A minibinder for an AraC-like DNA-binding protein from Bradyrhizobium

Target sequence, possibly one domain of the protein: MQPVHRSTARGALAECQLRRIKAAIESTDTPWTLEAMAALIGMSPGRFCKRFRAATGLPPHRWQMLQRIERAKRLLDDRNLTLTDIAYACGYASSAHFSTSFGHATGSTPSEYRRLHPSPAGLRDSTAAQTEASSADSCAAR

Starting binder: DDDDDEDDEAYRQFYRYFYRFEALFDEFFRSRRGRRRLARRLRRLYDRLFDLMQRYPEEDFAELFEEVYPLFQFVLRNQ

The site ran from target T33–E35, past the basic R47, K50 and R53, across P59–R62 and on to A93–H104. The binder met it with helices 1 and 3, which offered a mixture of acidic and hydrophobic side chains. Each step edited the best design so far, called the incumbent, and was compared with it. All structures and binding outcomes were computational predictions, and none was measured.

1. D1N and E66L removed acids from the binder's N-terminal loop and helix 3. D1 had grazed target R10 and R47, and E66 target H104. The pair was predicted to be neutral, and the starting design remained the incumbent. N1 made no persistent contact and L66 still only brushed H104, suggesting that neither charge had contributed much.

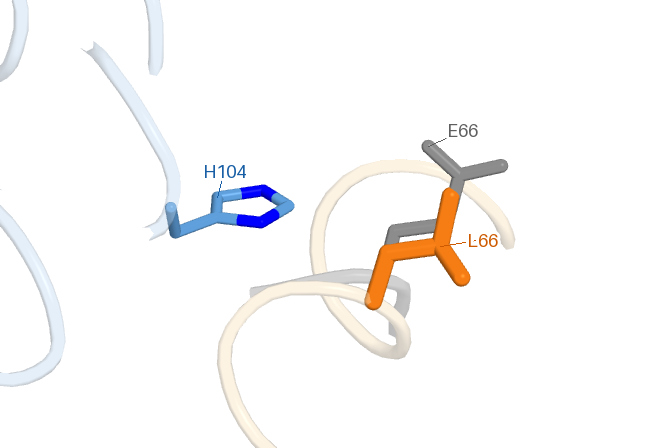
E66L beside target H104, with the old side chain in gray, the new one in orange and target residues in blue. Throughout, dashed lines are the polar contacts of just the one model drawn; the description keeps to bonds found in a majority of the models.

2. Q13L replaced a polar helix 1 residue that had no consistent contact with the target. Predicted affinity held level, and the edit was not kept. Leucine found no partner either, which probably explained the indifference.

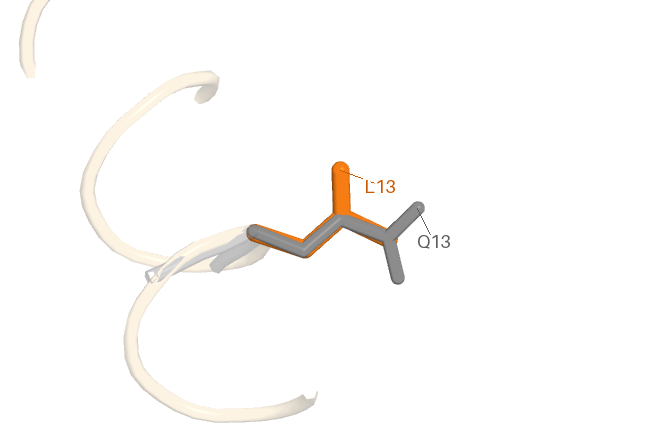
Q13L, with no target residue near enough to be drawn.

3. F74V shrank a helix 3 side chain that had rested on target A96. The variant scored above the incumbent and replaced it. V74 lay against target T100 instead, while binder P70 left T100. Binder D26 settled closer to target S94 as binder F29 withdrew from it. The compact valine may have let the helices seat better at this end of the site.

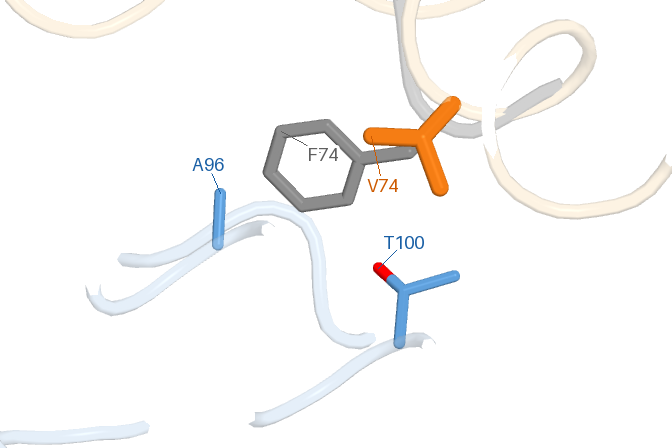
F74V with target A96 and T100.

4. E66Q exchanged an acid for an amide in helix 3, where E66 now formed a backbone hydrogen bond with target H104. The edit was predicted to be harmless but was not adopted. Q66 kept the bond, as expected of an interaction that needed no side-chain charge.

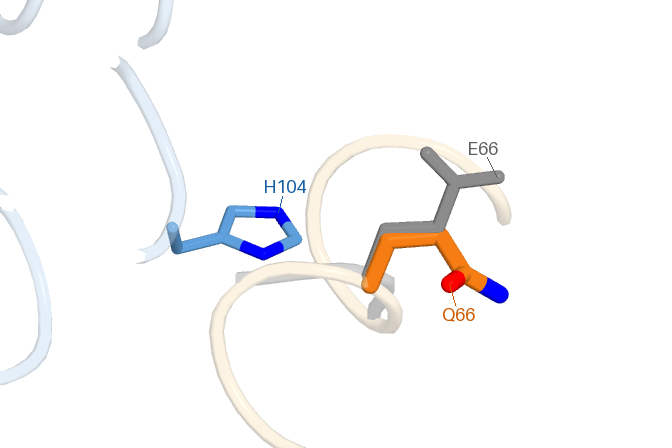
E66Q with target H104.

5. F18L and E67D came together. In helix 1, F18 had leaned on target H61; in helix 3, E67 had hydrogen-bonded to H61 and formed a salt bridge with target R62. Predicted affinity rose, and both edits joined V74 in the incumbent. L18 still touched H61, while the shorter D67 kept the bridge and turned to target H104, lying against it and forming a hydrogen bond. H61 gained a hydrogen bond from binder E22 and contact with binder Y19. A better fit around H61 was a plausible cause, though neither edit could be credited alone.

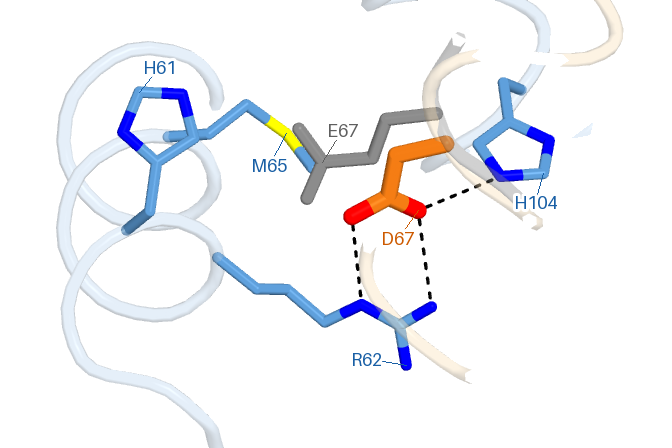
E67D with target H61, R62, M65 and H104.

6. Y15T and F29L removed aromatic rings from helix 1. Y15 had spanned target L34 and H61, and F29 had covered target A96. The variant scored far below the incumbent and was discarded. L29 still reached A96, but T15 retained only L34. Binder E22 lost its bond to H61, and binder F25 and V74 lost their contacts with target A96 and T100, respectively. The smaller side chains probably left the interface underfilled, although their shares of the loss were not separated.

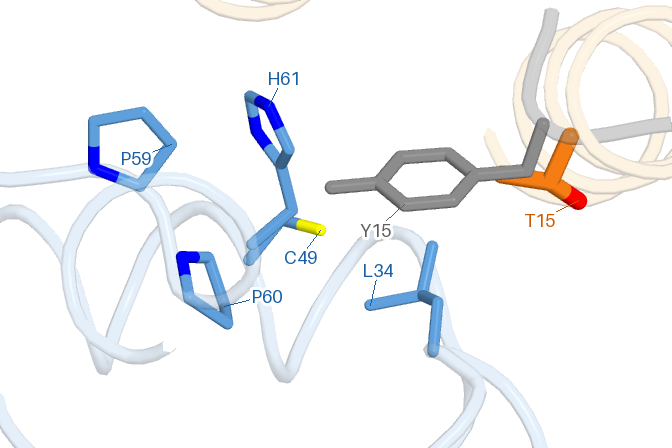
Y15T with target L34, C49, P59, P60 and H61.

7. E22T altered the helix 1 glutamate that hydrogen-bonded to target H61 and lay against target H97. It was predicted to be deleterious and was dropped. T22 preserved only the H97 contact, and binder Y19 also left H61. Farther off, binder E59 switched its salt bridge from target R53 to K50. Threonine was apparently too short to link the two histidines.

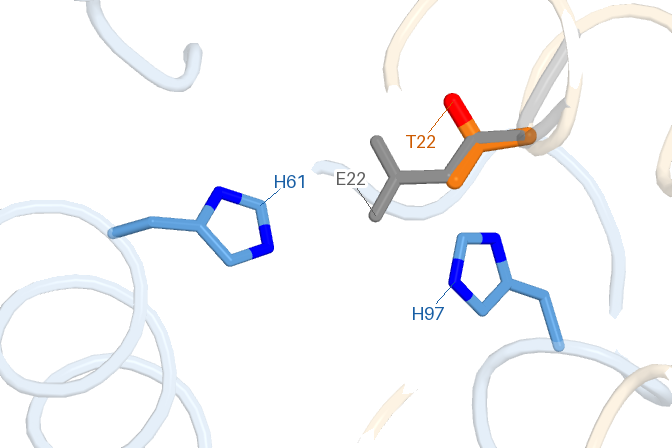
E22T with target H61 and H97.

8. D67K reversed the charge of the helix 3 residue that engaged target R62 and H104. Predicted affinity fell sharply, so aspartate stayed. K67 lost both partners, instead hydrogen-bonding to target H61 and resting against it and M65. The salt bridge from binder R12 to target E35 also disappeared. Both glutamate and aspartate had paired with R62, so placing a positive charge beside that arginine was the likely fault.

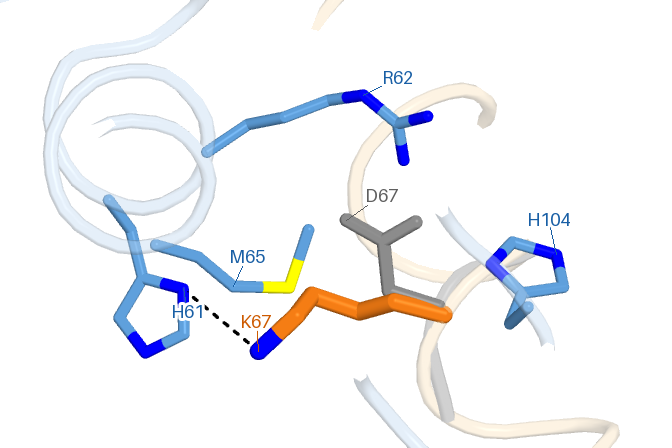
D67K with target H61, R62, M65 and H104.

9. D8E and L71M were conservative exchanges in helices 1 and 3. D8 had hydrogen-bonded to target S44 and the G46 backbone, and L71 had sat against target H97 and T100. Together they scored level with the incumbent and were not kept. Both new residues preserved those contacts, and E8 also reached the backbone of target R47. However, binder R12 lost target E35 and P45, and binder V74 lost T100, so gains and losses may have cancelled.

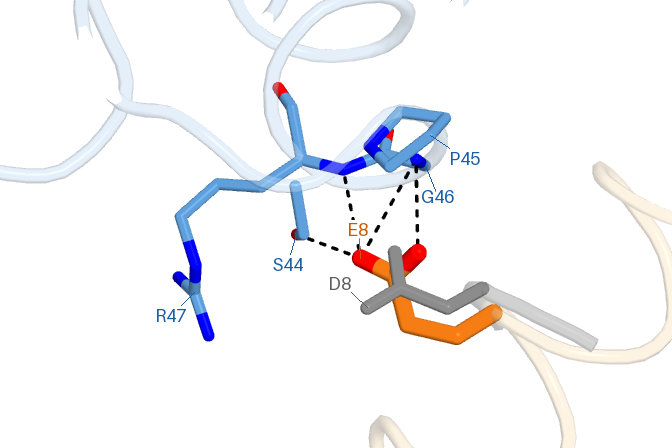
D8E with target S44, P45, G46 and R47.

10. L64R put a long, charged side chain in helix 3, where leucine had nestled against target P59 and H61. The edit was predicted to be harmful and was rejected. R64 touched H61 but not P59, and binder Y15, L18 and Y19 all lost hold of H61. Arginine probably disrupted the hydrophobic cluster around that histidine, while also bringing positive charge near target R62.

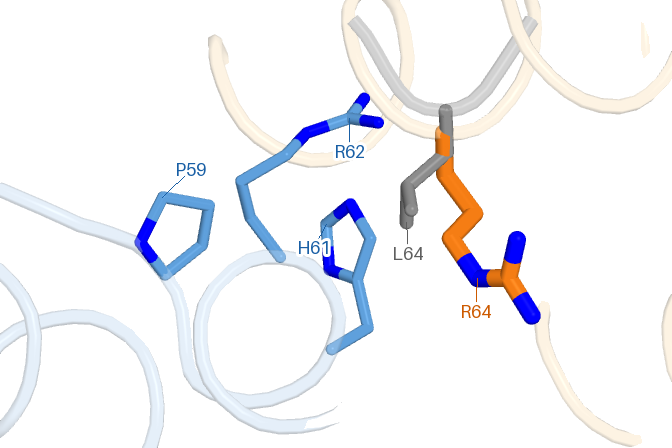
L64R with target P59, H61 and R62.

11. Y19W enlarged a helix 1 ring that touched target T33 and H61 and hydrogen-bonded to the target L34 backbone. Predicted affinity was essentially unchanged, and tyrosine stayed. W19 gave up H61 and the hydrogen bond but spread across target P31, W32 and T33. The added surface may have compensated.

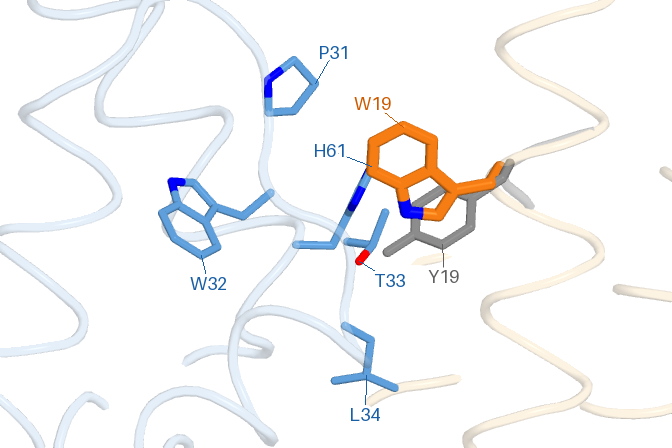
Y19W with target P31, W32, T33, L34 and H61.

12. F29W enlarged the helix 1 ring over target A96. The change was predicted to be neutral and was not carried forward. W29 kept A96 and added target S94, so this edge of the site seemed to accommodate extra bulk without rewarding it.

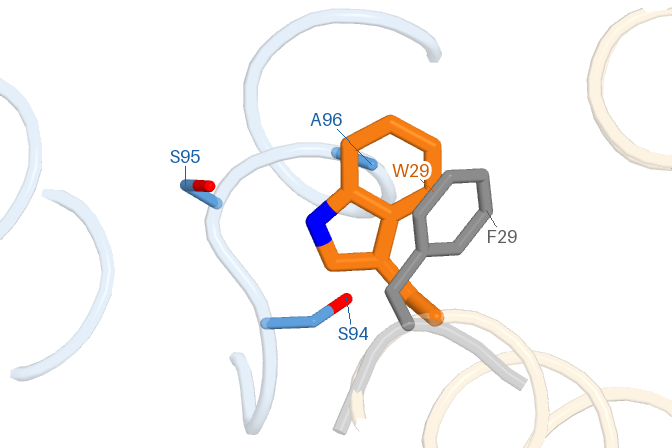
F29W with target S94, S95 and A96.

13. E58P placed proline in the binder loop before helix 3, where glutamate had only skimmed target K50. The variant scored about the same as the incumbent, which stood. P58 made no lasting contact, and the lost interaction had presumably been too marginal to matter.

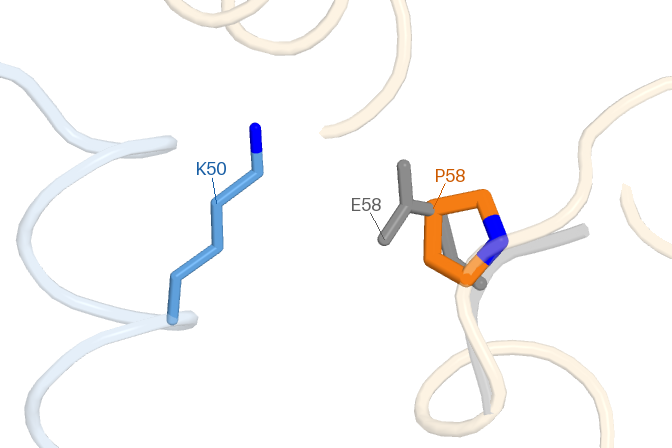
E58P with target K50.

14. L18F restored the original helix 1 ring, and P70A removed a proline from helix 3. L18 had touched target H61, and P70 target H104. Predicted affinity fell, and neither edit was kept. F18 still met H61, but A70 only grazed target T100 and H104. Binder Y19 lost H61, and binder E63 lost its salt bridge to target R62. Crowding at H61, poorer cover of H104, or both could have been responsible.

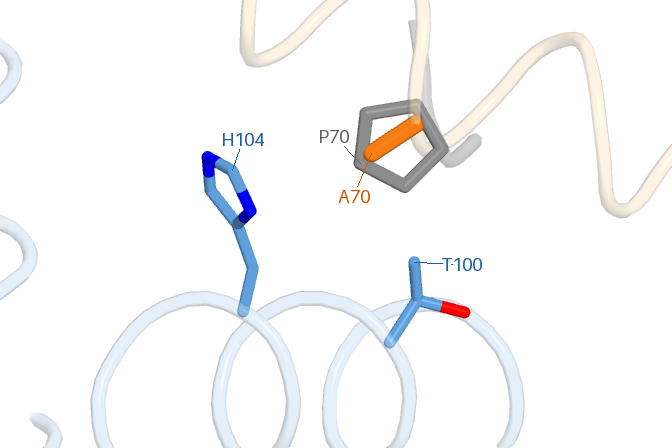
P70A with target T100 and H104.

15. L64I changed the branching of the helix 3 side chain against target P59 and H61. It was predicted to be harmless, though leucine was retained. I64 held both contacts, even as binder Y19 slipped off H61. Set beside the arginine result, this suggested that hydrophobic character mattered more here than exact shape.

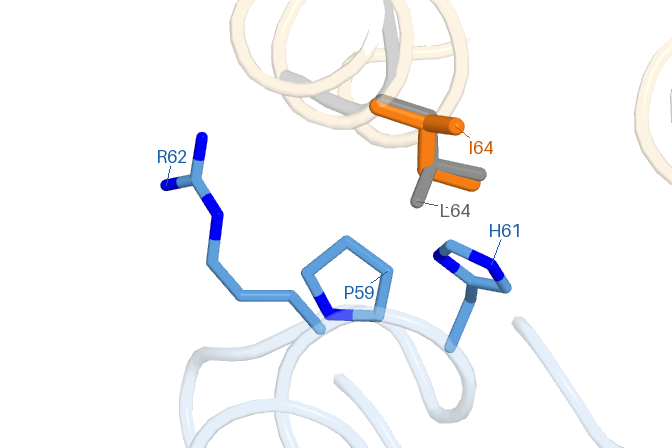
L64I with target P59, H61 and R62.

16. E63V removed a helix 3 acid that formed salt bridges with target R53 and R62, lay against target P59 and R62, and made a backbone hydrogen bond with R62. Predicted affinity barely moved, and the incumbent was unchanged. V63 lost the bridges but kept the close fit and the backbone bond. Neighboring binder acids may have made this charge redundant.

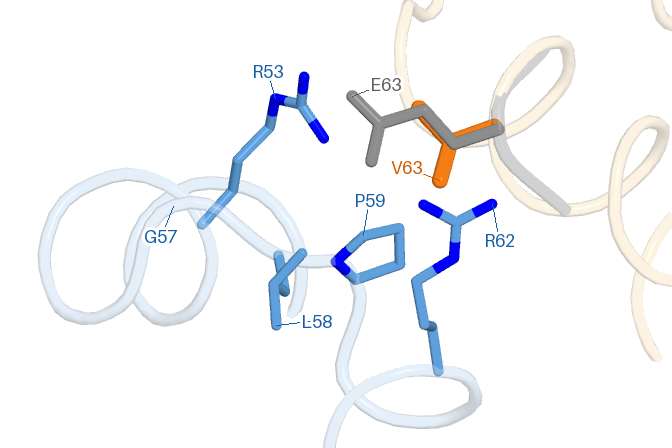
E63V with target R53, G57, L58, P59 and R62.

17. E63Q replaced the same glutamate, between target R53 and R62, with an uncharged residue of similar shape. This too was predicted to be neutral and was not adopted. Q63 kept the P59 and R62 contacts and the backbone bond, and added a hydrogen bond to R62. As with valine, occupying the space appeared to suffice.

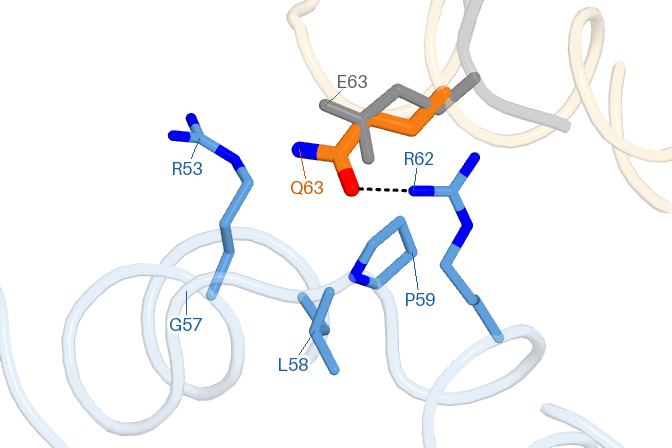
E63Q with target R53, G57, L58, P59 and R62.

18. L18A cut the helix 1 side chain against target H61 down to a methyl group. The variant scored below the incumbent and was set aside. A18 had no regular target contact, binder Y19 lost H61, and binder D60 drew away from target P59. Leucine and phenylalanine had both reached H61, so alanine probably left a gap.

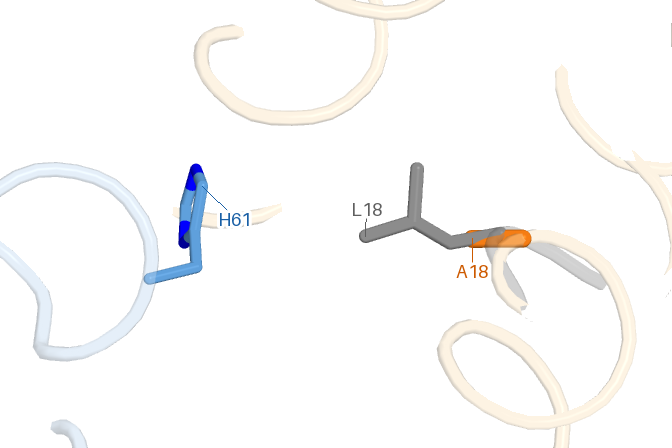
L18A with target H61.

The best design was the one from step 5, carrying F18L, E67D and F74V. It scored far above the starting design, and its interface was predicted with confidence.

Final binder: DDDDDEDDEAYRQFYRYLYRFEALFDEFFRSRRGRRRLARRLRRLYDRLFDLMQRYPEEDFAELFEDVYPLFQVVLRNQ

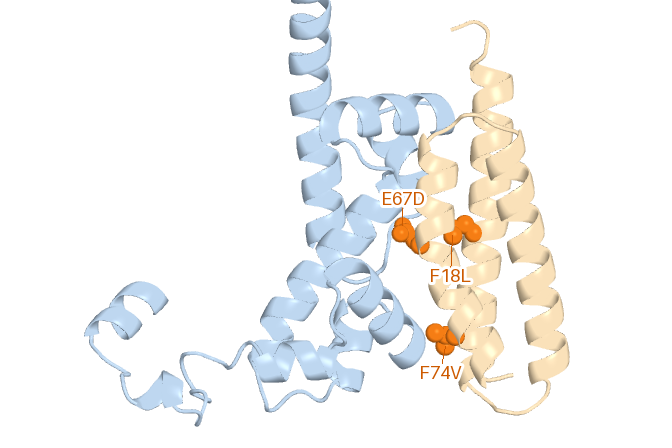
The final complex, with the target in pale blue, the binder in pale orange and the side chains that differ from the start as orange spheres.

The predictions favored a binder that closely surrounded target H61. That meant a medium hydrophobic side chain at binder position 18, leucine or isoleucine at 64, and glutamate at 22 reaching between H61 and target H97. Tyrosine at 15 probably belonged to this core, although it was changed only alongside another edit. Beside target R62 and H104, the predictions favored an acid at binder position 67, with aspartate in the best design. Near target T100, they preferred valine to phenylalanine at binder position 74.

Binder positions 19 and 29 accepted a larger ring, 63 and 66 did not need their charge, and the edits at 1, 13 and 58 made little difference. Binder D4, D7, E59 and D60 paired with the target's basic R47, K50 and R53, but their importance went untested. The changes to avoid, by these predictions, were positive charge at binder position 64 or 67, side chains too short to reach H61 at 18 or 22, and the joint loss of the rings at 15 and 29.